Tuning a nanobody against the chaperone modulatory protein CbpM

The target was CbpM, a chaperone modulatory protein from Betaproteobacteria, and the sequence used may represent one domain of it. The binder was a nanobody, whose residues are numbered sequentially along the chain rather than by an antibody scheme. All structures and changes in binding described here were computed, and none was measured.

Target sequence: MSEHEIKTQFTLEELARLCAVEQEWVVHHVEEGLLIAAAGEPRFTVTTLVRARRIRQIERDYDAVPELAALVADLLEELDARRSHSR

Starting nanobody: QVQLQESGGGLVQPGGSLRLSCAASGFAIHEFFTRWYRQAPGEEREFVAFIRPIPGRTNYADSVKGRFTISRDNGKNTLYLQMNSLKPEDTAVYFCVATNLWGEKSWGQGTQVTVSS

Here is the predicted structure of the unmutated complex.
């Protein structure tokens, strides 16, 4: 049973490592409301990890300011939702 | 030239409600990335809420989720923060912030919210 548990939360250090960024990058994006941390100790979901990776990639690939990268991530999330309904 | 003016702060009892307003001039509110922050005495500034350009998309700090609602009225060029079920820890100066596509921020002056019995 414990062997089949899927990791569903990540610490700040883990998220930063998985996104190949400094922890300061994550803190800044949380402070700006572009990423959301769970209450208490900083914890992040798998959904947040996917979003963070997208934002970082867009920032790097296009030299986008964080808000613009987050907007592009929002649009991609919207497209993903539409594909799920359309098949 | 870009200006933001907050209003609606005040003293309220725990469990009460307030609505903050942020009137924008010199730009159209829906064309910017707009947020509320708050700062309690001796504390660092804290993110509260973000209304994202895509309709129906908002972000909230976990501490206010389910109690606060960010919205905007494009006809009045105004950002709002509806605060319900207020707690003493919500006591702070509340700021609205607008960010353009180049990352330049414009801040309001702040409005004080005090929650105490």
């Amino acid at each position: 049973m414990s062997e089949h548990e899927i990791k569903t939360q990540f610490t700040l250090e883990e998220l930063a490592r998985l996104c190949a960024v400094e922890q300061e990058w994550v803190v800044h994006h949380v402070e700006e409301g572009l990423l959301i941390a769970a209450a208490g100790e900083p914890r992040f979901t798998v959904t947040t990890l996917v979003r963070a990776r997208r934002i970082r990639q867009i920032e790097r690939d296009y030299d986008a300011v964080p808000e613009l990268a987050a907007l592009v991530a929002d649009l991609l999330e919207e497209l993903d939702a539409r594909r799920s309904h359309s098949r | 030239q870009v200006q933001l003016q907050e209003s609606g702060g005040g003293l309220v009892q725990p469990g009460g409600s307030l609505r903050l307003s942020c009137a924008a001039s010199g730009f159209a509110i829906h064309e910017f990335f707009t947020r509320w922050y708050r700062q309690a005495p001796g504390e660092e500034r804290e993110f509260v809420a973000f209304i994202r350009p895509i309709p129906g998309r908002t972000n909230y700090a976990d501490s206010v989720k389910g109690r606060f609602t960010i919205s905007r009225d494009n006809g009045k060029n105004t950002l709002y923060l509806q605060m319900n079920s207020l707690k003493p820890e919500d006591t702070a100066v509340y700021f609205c912030v607008a960010t353009n596509l180049w990352g330049e921020k414009s801040w309001g002056q702040g409005t004080q919210v005090t929650v105490s019995s």

The site combined acidic helical surfaces with a neighboring loop. Target E32 and E67 formed one acidic cluster, and D74, E77 and E78 formed another. Leucines L68, L71 and L75 offered a hydrophobic surface, while the loop from G33 to A39 exposed backbone groups for hydrogen bonding. The starting nanobody served as the initial running best, and each round modified the running best and was compared with it.

Round 1 made R52S/I54G in CDR2, and predicted binding was about unchanged. R52 had formed a salt bridge with target D74 but sat near the like charge of target R51, whereas serine only grazed target L71. Glycine gave up the contacts of I54 with target L71, D74 and L75, and binder P53 also left L71. Relief of charge repulsion may have offset these losses. The starting design remained the running best.

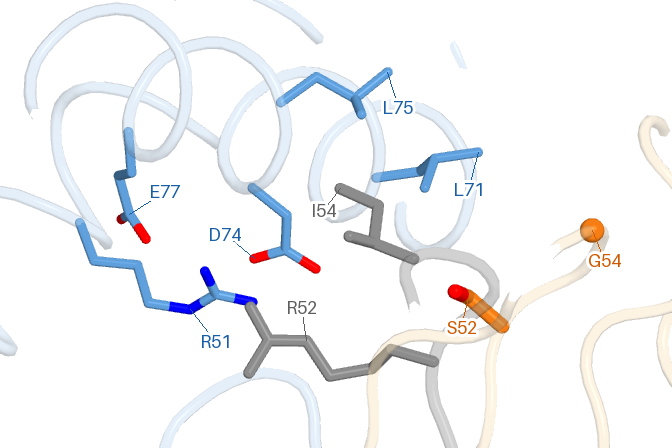
R52S/I54G near target R51, L71, D74 and L75, with old side chains in gray, new ones in orange and target residues in blue. Dashes in these pictures mark polar contacts in a single prediction; the discussion ignores those that don't recur across predictions.

Round 2 introduced R35G/I54L, which was predicted to destabilize the complex. The variant could not be placed reliably, so only the old contacts offered clues. In CDR1, R35 had formed salt bridges with target E32 and E67 and a hydrogen bond to the E32 backbone, none of which a glycine could replace. Leucine kept position 54 hydrophobic but changed its shape.

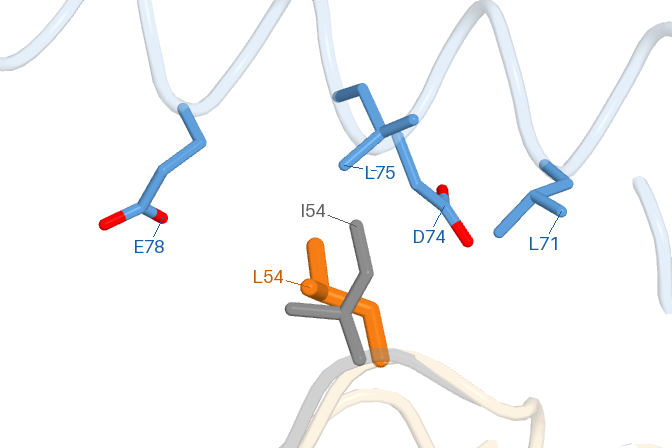
I54L beside target L71, D74, L75 and E78.

With R52L/R57K in round 3, the nanobody was expected to be a much weaker binder, and its position on the target was uncertain. Leucine removed the charge that had paired with target D74. In CDR2, R57 had paired with target D74, E77 and E78 and hydrogen bonded to the D74 backbone. Lysine retained that charge, but perhaps could not span the cluster as arginine's broad guanidinium group had.

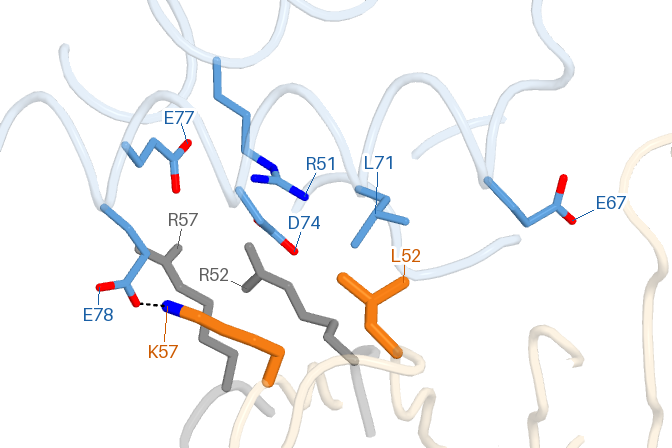
R52L/R57K with target R51, D74, E77 and E78.

Round 4 combined F33L/R35K/F50L/G103N and was predicted to destabilize the complex severely. No dependable structure emerged. Binder F33 had rested against target E67, L68 and L71, F50 against target L34, and G103 in CDR3 had brushed target V65. Shrinking both aromatic side chains while altering the charged group that reached target E32 and E67 may have loosened the fit, but no single substitution could be blamed.

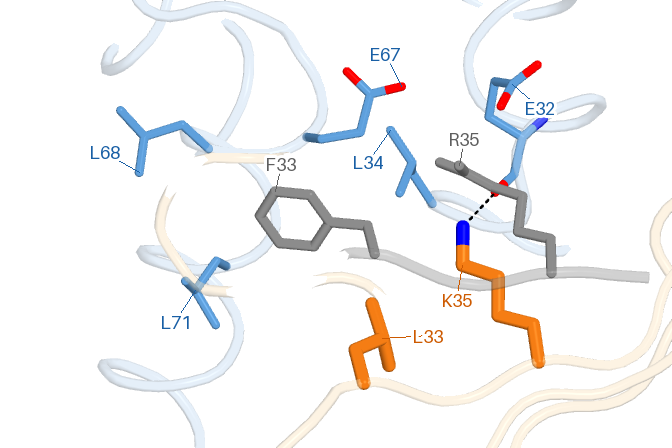
F33L and R35K among target E32, L34, E67, L68 and L71.

In round 5, R52S/K105Q left the predicted stability essentially where it was. Serine again lay only lightly against the target, and glutamine abandoned the salt bridges from K105 in CDR3 to target E32 and E67. Binder P53 and I54 lost some packing, while N59 gained a hydrogen bond to the target L35 backbone. K105 thus seemed dispensable in this combination, though the variant was not kept.

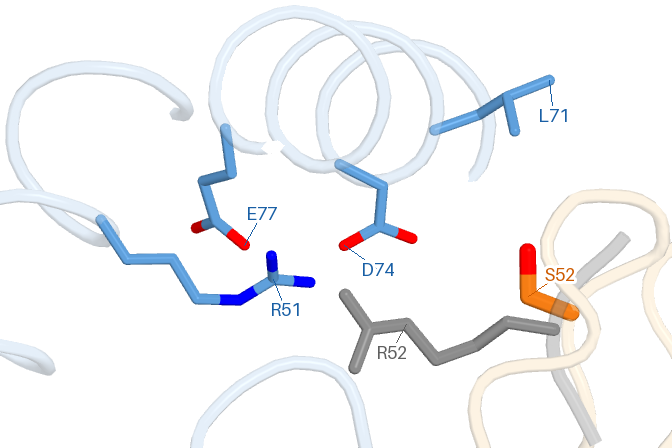
R52S near target R51, L71, D74 and E77.

P53R/R57E came in round 6 and was expected to give a far weaker binder. No trustworthy placement was found. The compact proline that had touched target L71 became a long, charged residue, and position 57 now carried a negative charge where it had faced target D74, E77 and E78. Repulsion from that cluster was a plausible cause.

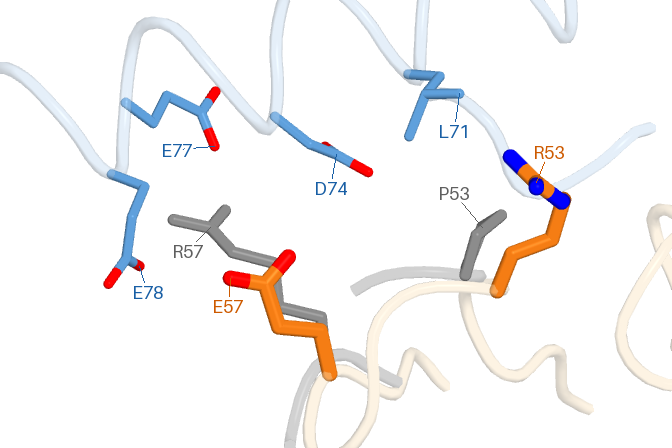
P53R/R57E laid onto the earlier design's pose, with target L71, D74, E77 and E78.

Round 7 tried P53Q/T99L, with no appreciable change in predicted binding. Glutamine maintained the contact with target L71, and leucine at position 99 in CDR3 lay against target E67 as threonine had. Binder K105 lost its salt bridges and N59 its hydrogen bond to the target G33 backbone, at little apparent net cost. The starting design stayed in place.

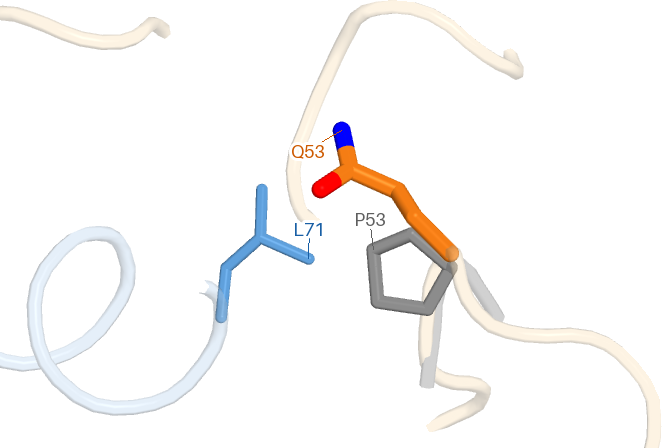
P53Q next to target L71.

The round 8 variant, R57I/T99N, was expected to be a weaker binder. Its interface could not be modelled with confidence. Isoleucine had no means of reproducing the salt bridges from R57 to target D74, E77 and E78, and asparagine brought no compensating charge to the position beside target E67.

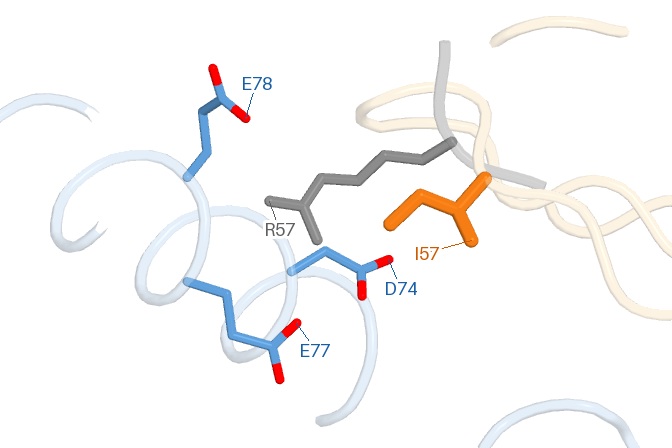
R57I with target D74, E77 and E78.

For P53S/G103L in round 9, the prediction was a strongly destabilized complex. Again the binding mode was unresolved. The old contacts, P53 with target L71 and a faint one from G103 to target V65, did not explain so large a loss. Replacing proline and glycine can alter loop shape, which may have mattered here.

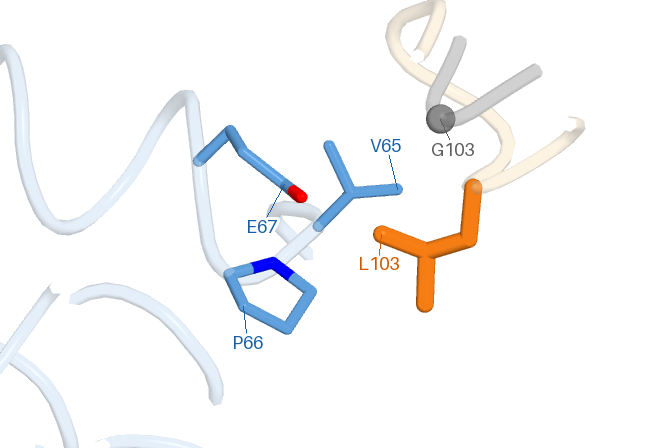
G103L near target V65, P66 and E67.

Round 10 brought E31K/F50I, which was predicted to stabilize the complex. Binder position 31 in CDR1 made no lasting contact before or after, although reversing its charge may have suited the acidic target from a distance. In CDR2, I50 sat against target G33, whereas F50 had met L34. Binder F33 gained contacts with target L34 and A70, and N59 bonded to the target L35 backbone, while P53 lost target L71 and K105 lost target E67. Either substitution could have supplied the gain, and both entered the running best.

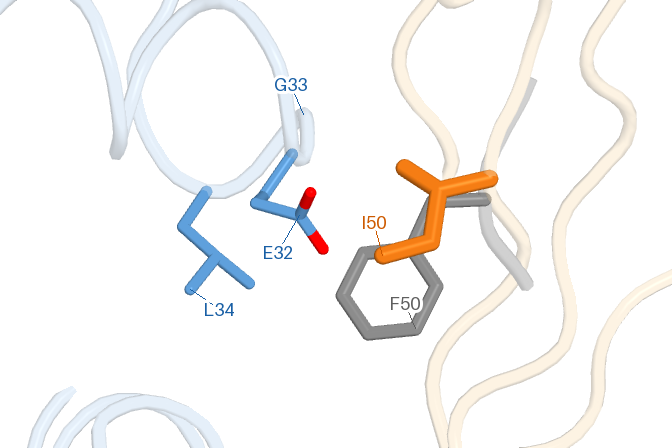
F50I beside target E32, G33 and L34.

R52S/T99K, in round 11, was expected to make a stronger binder. S52 hydrogen bonded to target D74 without placing a positive charge near target R51. K99 kept the contact with target E67 and added a salt bridge to target E32. Binder P53 returned to target L71, although F33, R35 and R57 each gave up some contact. Since R52S had appeared in neutral pairs earlier, lysine was the likelier source of the gain, but it was never tested alone. This variant became the running best.

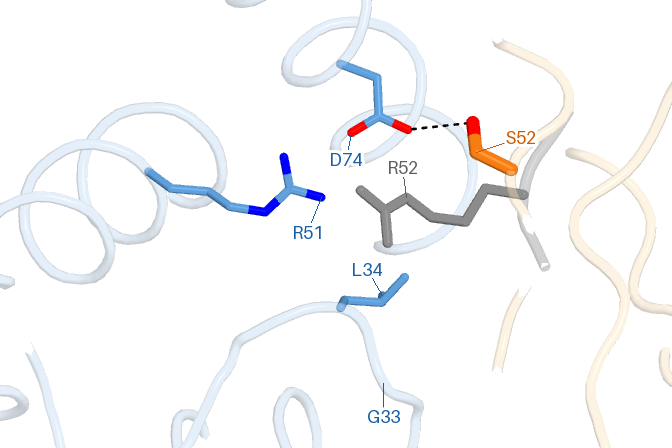
R52S with target G33, L34, R51 and D74.

Round 12 made H30S/L101Y/W102Y/G103E, and the set was predicted to stabilize the complex. Position 30 in CDR1 stayed clear of the target, and Y102 lost tryptophan's slight touch on target V65. In CDR3, Y101 covered target E67, L68 and L71 as leucine had, now with a broad ring. E103 lay against target V65 and hydrogen bonded to the E67 backbone, despite being near that residue's negative charge. Binder K99 also gained a salt bridge to E67, perhaps easing the repulsion. All four substitutions were carried forward.

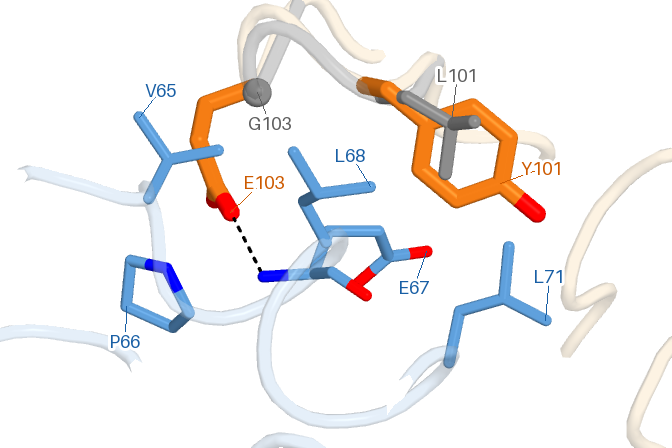
L101Y and G103E against target V65, P66, E67, L68 and L71.

In round 13, R35Y/R57Y was expected to produce a much weaker binder. No reliable complex was obtained. R35 had paired with target E32 and E67, and R57 by now with target E77 and E78. Tyrosine can donate a hydrogen bond but is uncharged, so both acidic clusters probably lost an important partner.

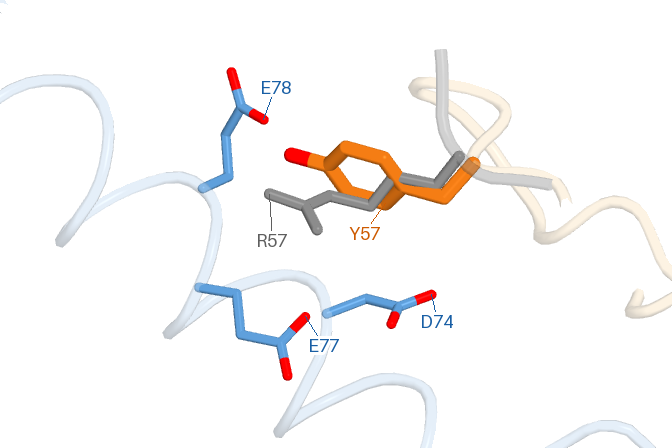
R57Y laid onto the earlier design's pose, with target D74, E77 and E78.

Y101F/E103I followed in round 14 and was predicted to destabilize the complex. Phenylalanine touched the same target residues as tyrosine, but isoleucine lost both the contact with target V65 and the hydrogen bond to the E67 backbone. Binder K99 no longer paired with target E67, and R57 lost its packing against target E78. The contacts pointed toward position 103, although the missing tyrosine hydroxyl could also have contributed.

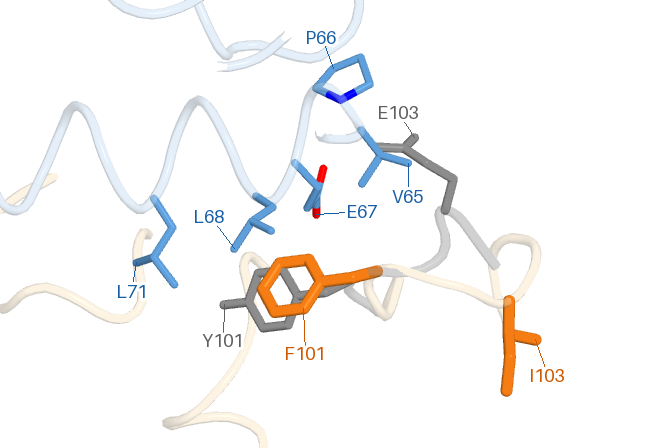
Y101F/E103I with target V65, P66, E67, L68 and L71.

Round 15 tested R35I/P53V, for which a large destabilization was predicted. I35 made no persistent contact, forfeiting arginine's bonds to target E32 and E67, and V53 only skimmed target L71. Binder E103 also came away from target V65 and E67. This suggested that R35 might help seat the surrounding interface, though the valine could have shared responsibility.

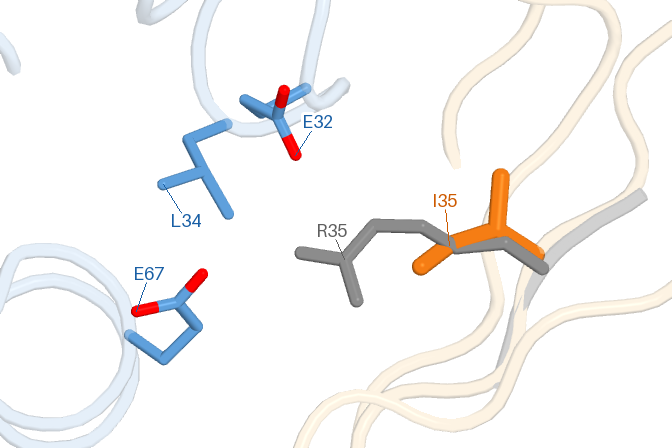
R35I near target E32, L34 and E67.

With R35Q/N59A/Y101N/E103T in round 16, a far weaker binder was expected. The new contacts could not be established. Glutamine lacked the charge of R35, and alanine could not reproduce the hydrogen bond from N59 in CDR2 to the target G33 backbone. Asparagine offered little hydrophobic surface for target L68 and L71, and threonine was shorter than the glutamate that had reached the target E67 backbone. Any of these might have hurt.

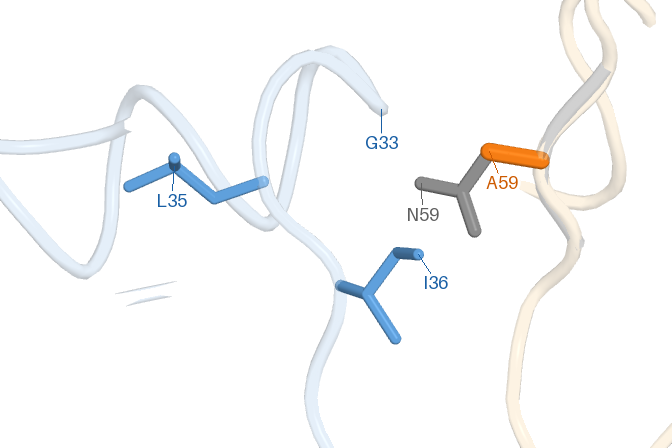
N59A laid onto the earlier design's pose, with target G33, L35 and I36.

Round 17 made I54G/Y101L and was predicted to destabilize the complex greatly. Glycine lost the contacts of I54 with target L71, D74, L75 and E78, while L101 kept target E67 and L68 but not L71. Binder S52 lost its hydrogen bond, K99 its salt bridge to target E32, and R57 its packing against target E78. I54G had been tolerated in round 1, and L101 was the original residue, so the loss seemed to depend on context, possibly because both positions withdrew from target L71 together.

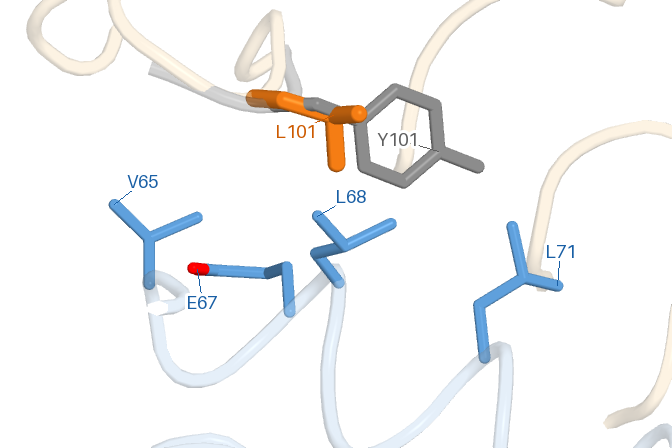
Y101L beside target V65, E67, L68 and L71.

The best design overall was that of round 12, carrying H30S/E31K/F50I/R52S/T99K/L101Y/W102Y/G103E. It was expected to be a much stronger binder than the starting nanobody, and its interface was predicted with confidence.

Final nanobody: QVQLQESGGGLVQPGGSLRLSCAASGFAISKFFTRWYRQAPGEEREFVAIISPIPGRTNYADSVKGRFTISRDNGKNTLYLQMNSLKPEDTAVYFCVAKNYYEEKSWGQGTQVTVSS

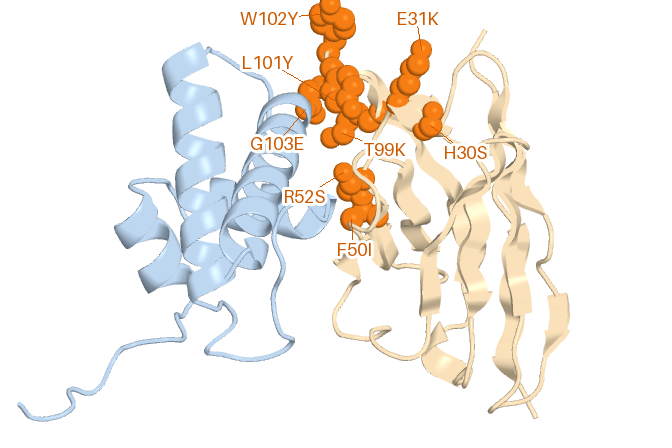
The whole final complex, with the target in pale blue, the binder in pale orange and side chains that differ from the start as orange spheres.

For this target, the predictions favored positive charge facing both acidic clusters: binder R35 and K99 toward target E32 and E67, and binder R57 toward target E77 and E78. Between them, they favored hydrophobic cover for target L71 from binder F33, P53, I54 and Y101. The preferred design also had a small polar residue at binder position 52 for target D74, an isoleucine at 50 against target G33, and side chains able to hydrogen bond to the target backbone at 37, 59, 62 and 103. Binder K105 appeared less important.

The predictions argued against replacing R35 or R57, since every variant that did so fared worse, even with lysine. They also disfavored a negative charge at 57, a hydrophobic residue at 103, and shrinking several side chains around target L71 at once. Because substitutions always came in groups, these preferences remained inferences about combinations.